# Side-chain changes in a nanobody designed against phosphoglycerate kinase

The site on phosphoglycerate kinase from Hyphomicrobiales posed a mixed chemical problem. Leucine, valine and proline side chains lay among acidic and basic residues and exposed backbone, so a binder had to cover nonpolar surface without stranding polar groups. All structures and effects described here were computed, and none was confirmed by experiment.

Target sequence, possibly a single domain of the enzyme: MAAAALTDCEVERRTVLVRASFENGVSASLATLAGTLARSGAKVAVIAGFGDPSDDINPALSLRRFVEPLAAATGVPVAFIAESVGCGAEAGLDKVGFGHIALLENLRFHSSRHRDARSFALKLSVLGDFFVDAGSPLNTPSAGTNGWQNHLRVLLPAPDLSAFTDIETECSEEV

Starting nanobody (VHH): QVQLVESGGGLVQPGRSLRLSCAASGYTFSRYRSAWYRQAPGKQRELVASILVKGDTIYADSVKGRFTISRDNGKNTVYLQMNSLKPEDTAVYYCNVGRGGYWGQGTQVTVSS

Residues were numbered sequentially along each chain, without an antibody numbering scheme. Each mutant was built on and compared with the current lead, initially the starting nanobody.

## 1. R31L/Y102W

Once R31L/Y102W was introduced, the nanobody became a much weaker predicted binder. In CDR1, Arg31 had formed a salt bridge with target Glu10 and a backbone hydrogen bond to target Arg14, whereas Leu31 made no stable contact. In CDR3, Trp102 failed to reproduce the packing of Tyr102 against target Arg13. Binder Val53 and Gly101 also lost contacts, and a new hydrogen bond from framework Tyr37 to target Glu90 apparently did not compensate.

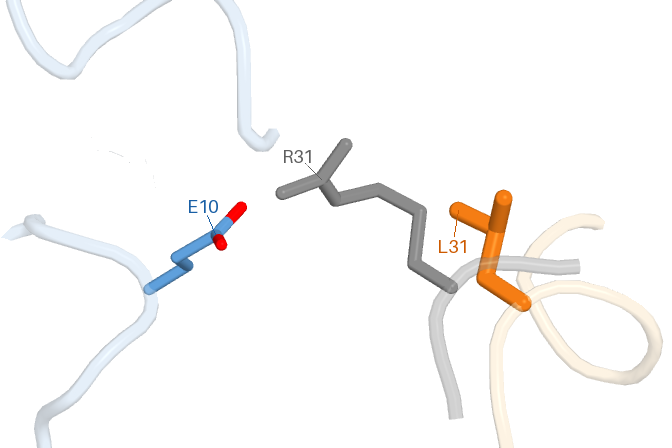
R31L near target Glu10, with the old side chain in gray, the new one in orange and target residues in blue. The close-ups each come from a single predicted structure, whose polar contacts are dashed; the discussion ignores those that don't recur across predictions.

## 2. R31L/K54Y

What R31L/K54Y did to predicted binding was strengthen it. Leu31 again lacked a stable contact. In CDR2, Lys54 had hydrogen-bonded to the backbone of target Arg153 and Val154, while Tyr54 lay against target Pro157. Aromatic rings pair well with proline, which may have outweighed the lost polar contacts. The mutant became the current lead.

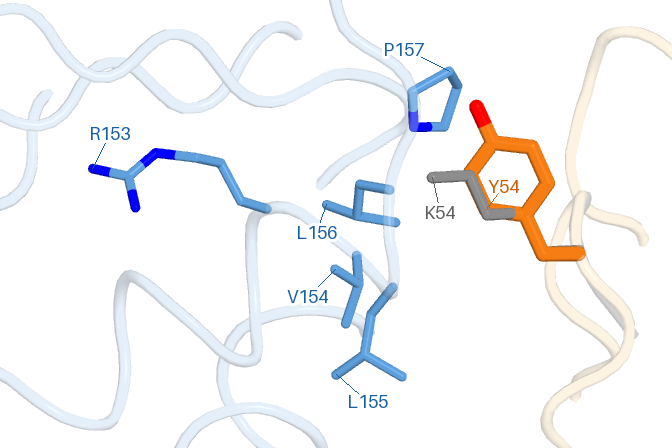
K54Y beside target residues Arg153 to Pro157.

## 3. V53D/Y54F/G101M

Here V53D/Y54F/G101M was examined. Predicted binding was sharply diminished, and no reliable complex emerged. Binder Val53 and Tyr54 had both contacted target Pro157, and the backbone of Gly101 had bonded to target Arg13. A carboxylate beside proline or added bulk in CDR3 could have been responsible.

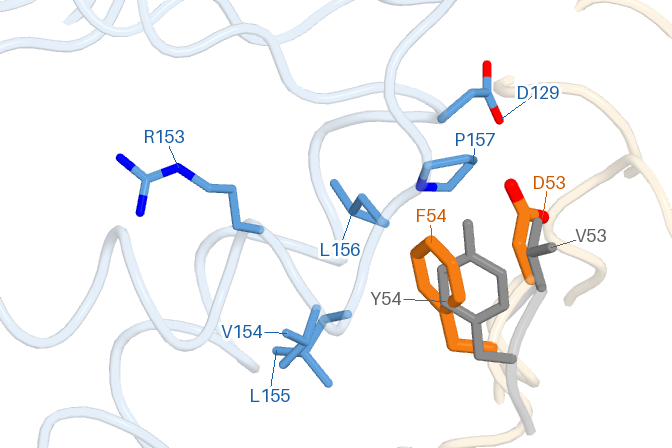
Y54F and V53D, superimposed on the lead's pose, near target Asp129 and Arg153 to Pro157.

## 4. Y54N/G101A

Relative to the current lead, Y54N/G101A made the nanobody a far poorer predicted binder, with no dependable binding geometry. Asparagine removed the ring that had covered target Pro157, and alanine added a methyl group where CDR3 met target Arg13. Their effects could not be separated.

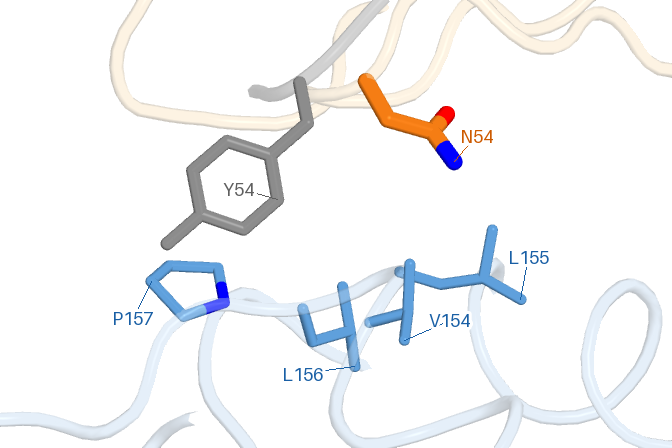
Y54N beside target residues Val154 to Pro157.

## 5. R99Y/Y102A

With R99Y/Y102A in place, the nanobody became a much weaker binder in the prediction and could not be placed with confidence. Binder Arg99 had paired with target Asp94, hydrogen-bonded to Thr15, Glu90, Val126 and Asp129, and rested against Leu127 and Gly128. Tyrosine probably could not sustain that network, and Ala102 lacked the ring that had covered target Arg13.

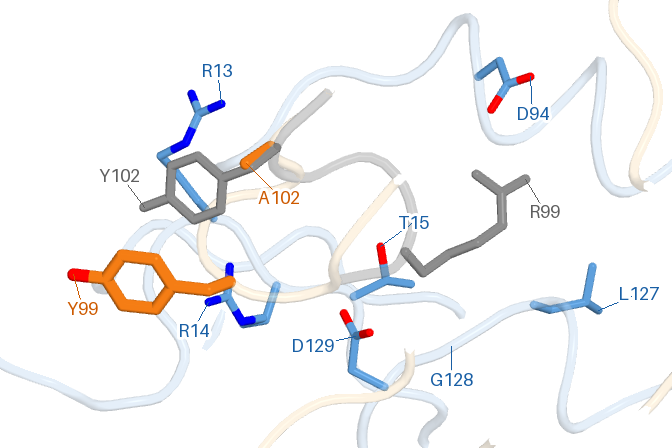
R99Y and Y102A, superimposed on the lead's pose, near target Arg13 to Thr15, Asp94 and Leu127 to Asp129.

## 6. G98K/R99Y/G100R

The effect of G98K/R99Y/G100R on modelled binding was to weaken it greatly, leaving no credible complex. Binder Gly98 and Gly100 had only grazed target Asp129 and Phe98, respectively. Long cationic side chains there may have crowded or stiffened CDR3, compounding the removal of Arg99.

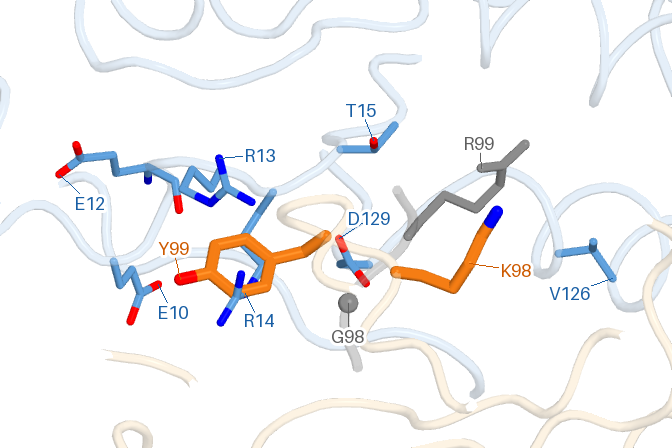
R99Y and G98K, superimposed on the lead's pose, near target Glu10, Glu12 to Thr15, Val126 and Asp129.

## 7. Y32D/Y54L

Next Y32D/Y54L was examined. Computed binding was severely diminished, and the binding mode was uncertain. The changes removed the binder's rings from target Arg14 and Pro157. Aspartate could in principle pair with arginine, and leucine remained nonpolar, but together they apparently could not replace the broad aromatic faces.

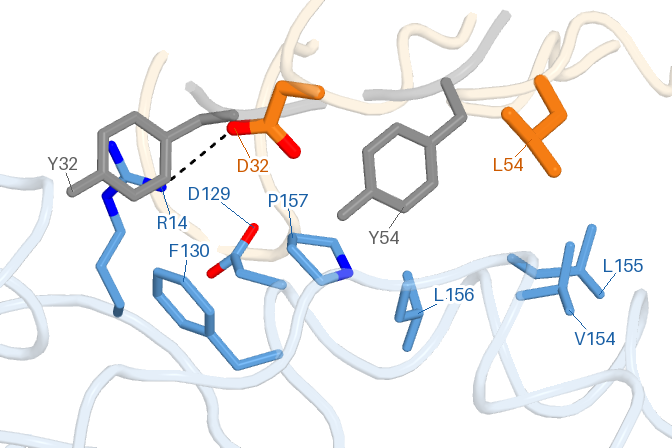
Y32D and Y54L near target Arg14, Asp129, Phe130 and Val154 to Pro157.

## 8. R33N/Y102W

Relative to the current lead, R33N/Y102W made the nanobody a better predicted binder. In CDR1, Arg33 had only brushed target Val126 and Asp129, whereas the shorter Asn33 hydrogen-bonded to the backbone of target Gly128. Binder Arg99 gained a salt bridge with target Glu90. Trp102 preserved the packing against target Arg13, unlike in mutant 1, suggesting that its fit depended on the rest of the binder. Both changes were carried forward.

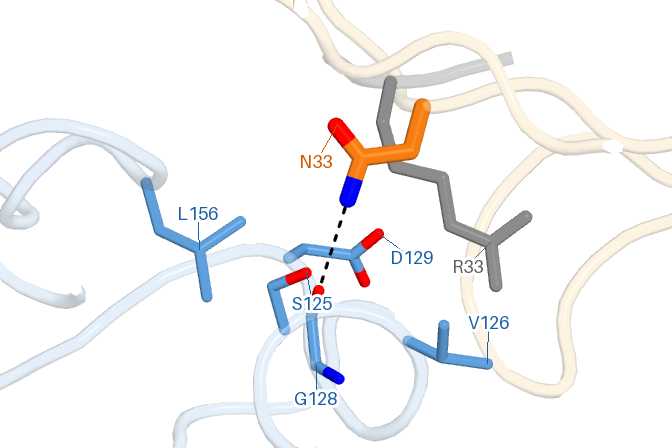
R33N near target Ser125, Val126, Gly128, Asp129 and Leu156.

## 9. I58Y/G98S/R99T

Once I58Y/G98S/R99T was introduced, the nanobody became a tighter predicted binder. In CDR2, Tyr58 kept the contacts of Ile58 with target Leu122 and Val126 and extended them to Lys123, while Tyr54 gained contact with target Leu155. Ser98 hydrogen-bonded to target Asp129 and the Arg13 backbone. Thr99 stayed against target Leu127 and Gly128 and bonded to Asp129 through both backbone and side chain.

The salt bridges of Arg99 disappeared, as did a hydrogen bond from binder Tyr37 to target Glu90. Short hydroxyl side chains and wider helix coverage plausibly compensated, although no change was isolated. This mutant became the current lead.

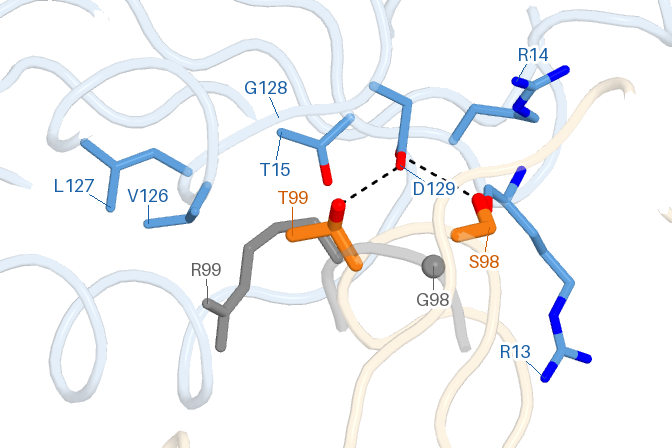
R99T and G98S near target Arg13 to Thr15 and Val126 to Asp129.

## 10. T99R/G100R

What T99R/G100R did to predicted binding was weaken it drastically, and no trustworthy pose remained. The hydroxyl that had bonded to target Asp129 was removed. Because earlier leads had accommodated Arg99, suspicion fell on Arg100, near target Phe98, or on the adjacent positive charges.

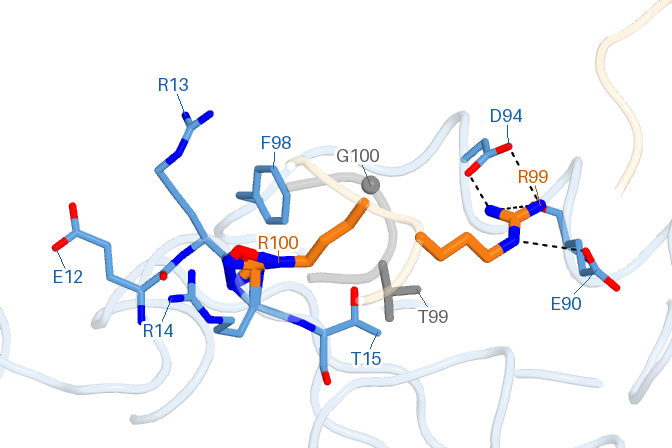
T99R and G100R near target Glu12 to Thr15, Glu90, Asp94 and Phe98.

## 11. Y32R/T99I/G101A

Here Y32R/T99I/G101A was examined. Predicted binding was diminished. Arg32 still touched target Arg14 but brought like charges together. Ile99 kept the packing and backbone bond of threonine but had no hydroxyl for target Asp129, and binder Ser98 lost its hydrogen bonds. Ala101 retained its backbone bond to target Arg13 and added contact with Arg13 and Phe98. Repulsion and lost polar contacts probably outweighed the extra packing.

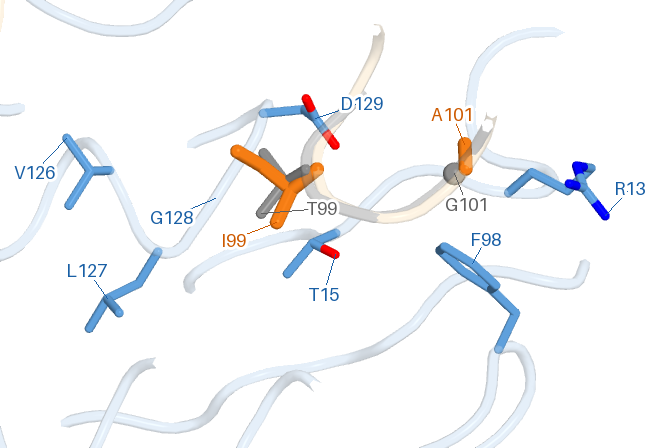
T99I and G101A near target Arg13, Thr15, Phe98 and Val126 to Asp129.

## 12. S98G/G100L

Compared with the current lead, S98G/G100L made the nanobody a far poorer binder in the model. Gly98 gave up the serine's hydrogen bonds to target Arg13 and Asp129, and Leu100, like glycine, scarcely reached target Phe98. Binder Tyr58, Thr99 and Gly101 lost contacts with target Leu122, Leu127 and Arg13, respectively, suggesting a disturbance beyond the changed positions.

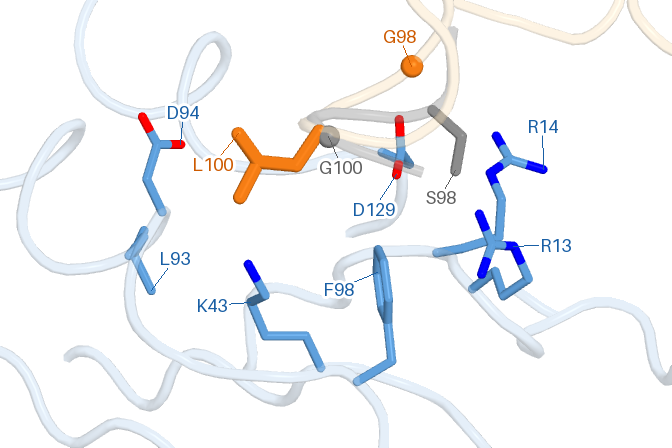
S98G and G100L near target Arg13, Arg14, Lys43, Leu93, Asp94, Phe98 and Asp129.

## 13. L52S/G101N

Once L52S/G101N was introduced, the nanobody became a much weaker predicted binder with no well-defined placement. Binder Leu52 had packed against target Leu155, a nonpolar partner poorly suited to serine. Asn101 may also have distorted the CDR3 backbone that bonded to target Arg13.

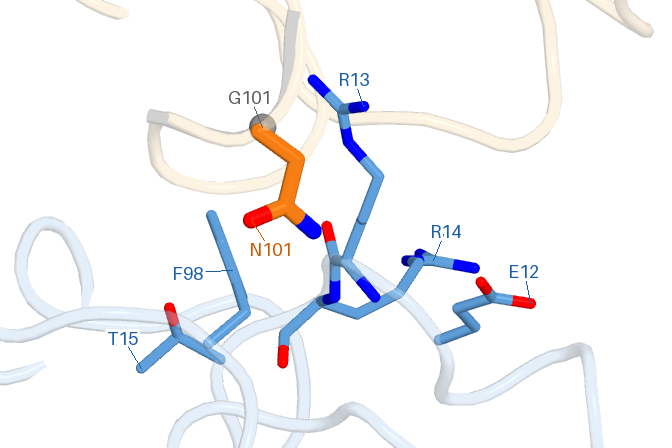
G101N, superimposed on the lead's pose, near target Glu12 to Thr15 and Phe98.

## 14. Y54F/T99Y

The effect of Y54F/T99Y on computed binding was to weaken it greatly, without a convincing complex. Phe54 preserved the ring that had spanned target Leu155 to Pro157, so the likelier cause was Tyr99, which replaced a compact residue fitted against target Leu127 to Asp129. A role for the Tyr54 hydroxyl was not excluded.

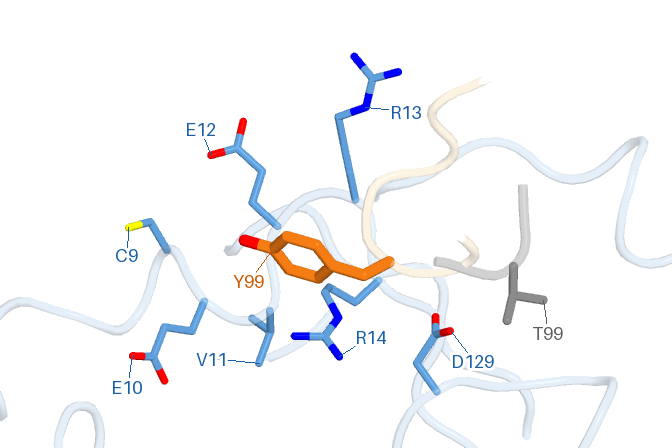
T99Y, superimposed on the lead's pose, near target Cys9 to Arg14 and Asp129.

## 15. Y58E/T99S/G101T

Here Y58E/T99S/G101T was examined. Predicted binding was strongly diminished, and the nanobody adopted a different pose. Glu58 made no stable contact, probably because a carboxylate suited target Leu122 and Val126 poorly. Ser99 now met target Glu68 and Ala71, and Thr101 met target Pro77, so their contacts said little about the original site.

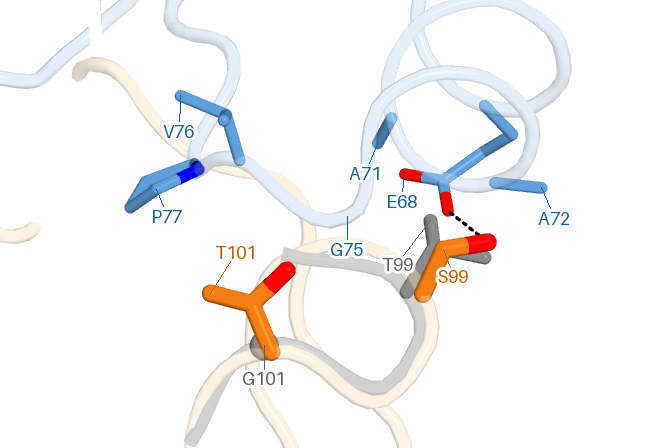
T99S and G101T near target Glu68, Ala71, Ala72 and Gly75 to Pro77, with the lead superimposed on the mutant's pose.

## The best design and the target's preferences

Mutant 9 was the best design overall, combining R31L/R33N/K54Y/I58Y/G98S/R99T/Y102W. Its interface was modelled with confidence, and it was predicted to bind far better than the starting nanobody.

Final sequence: QVQLVESGGGLVQPGRSLRLSCAASGYTFSLYNSAWYRQAPGKQRELVASILVYGDTYYADSVKGRFTISRDNGKNTVYLQMNSLKPEDTAVYYCNVSTGGWWGQGTQVTVSS

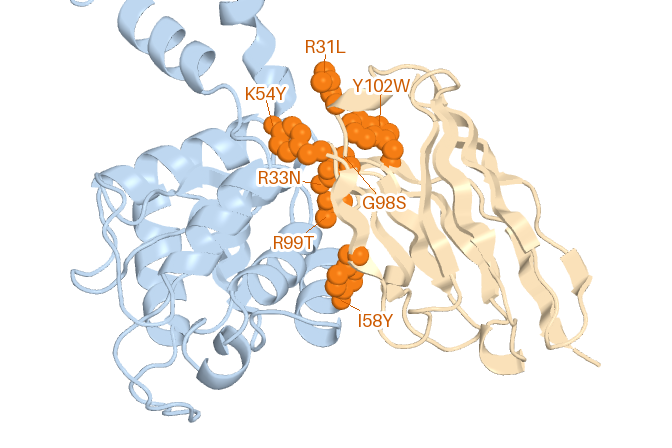
The final complex, with the target in pale blue, the binder in pale orange and side chains differing from the start as orange spheres.

Because changes were always tested in combination, preferences at single positions remained inferences. The predictions favored nonpolar and aromatic cover from CDR2: Leu52 and Tyr54 over target Leu155 to Pro157, and Tyr58, aided by framework Leu47, over the helix bearing target Leu122 and Val126. Around target Gly128 and Asp129, they favored short hydrogen-bonding side chains, namely binder Asn33, Ser98 and Thr99, although arginine was also accommodated at position 99. Binder Tyr32 and Trp102 offered aromatic faces to target Arg14 and Arg13, supported by backbone bonds from Leu31 and Gly101. Binder Arg45 and Asp56 formed salt bridges with target Asp94 and Arg118.

The predictions disfavored mutants that placed acidic or small polar residues on the nonpolar patches, a positive charge beside target Arg14, or tyrosine at binder position 99. Every mutant that replaced binder Gly100 or Gly101 fared worse, so the favored CDR3 was compact, with hydroxyls directed at target Asp129 and both glycines intact.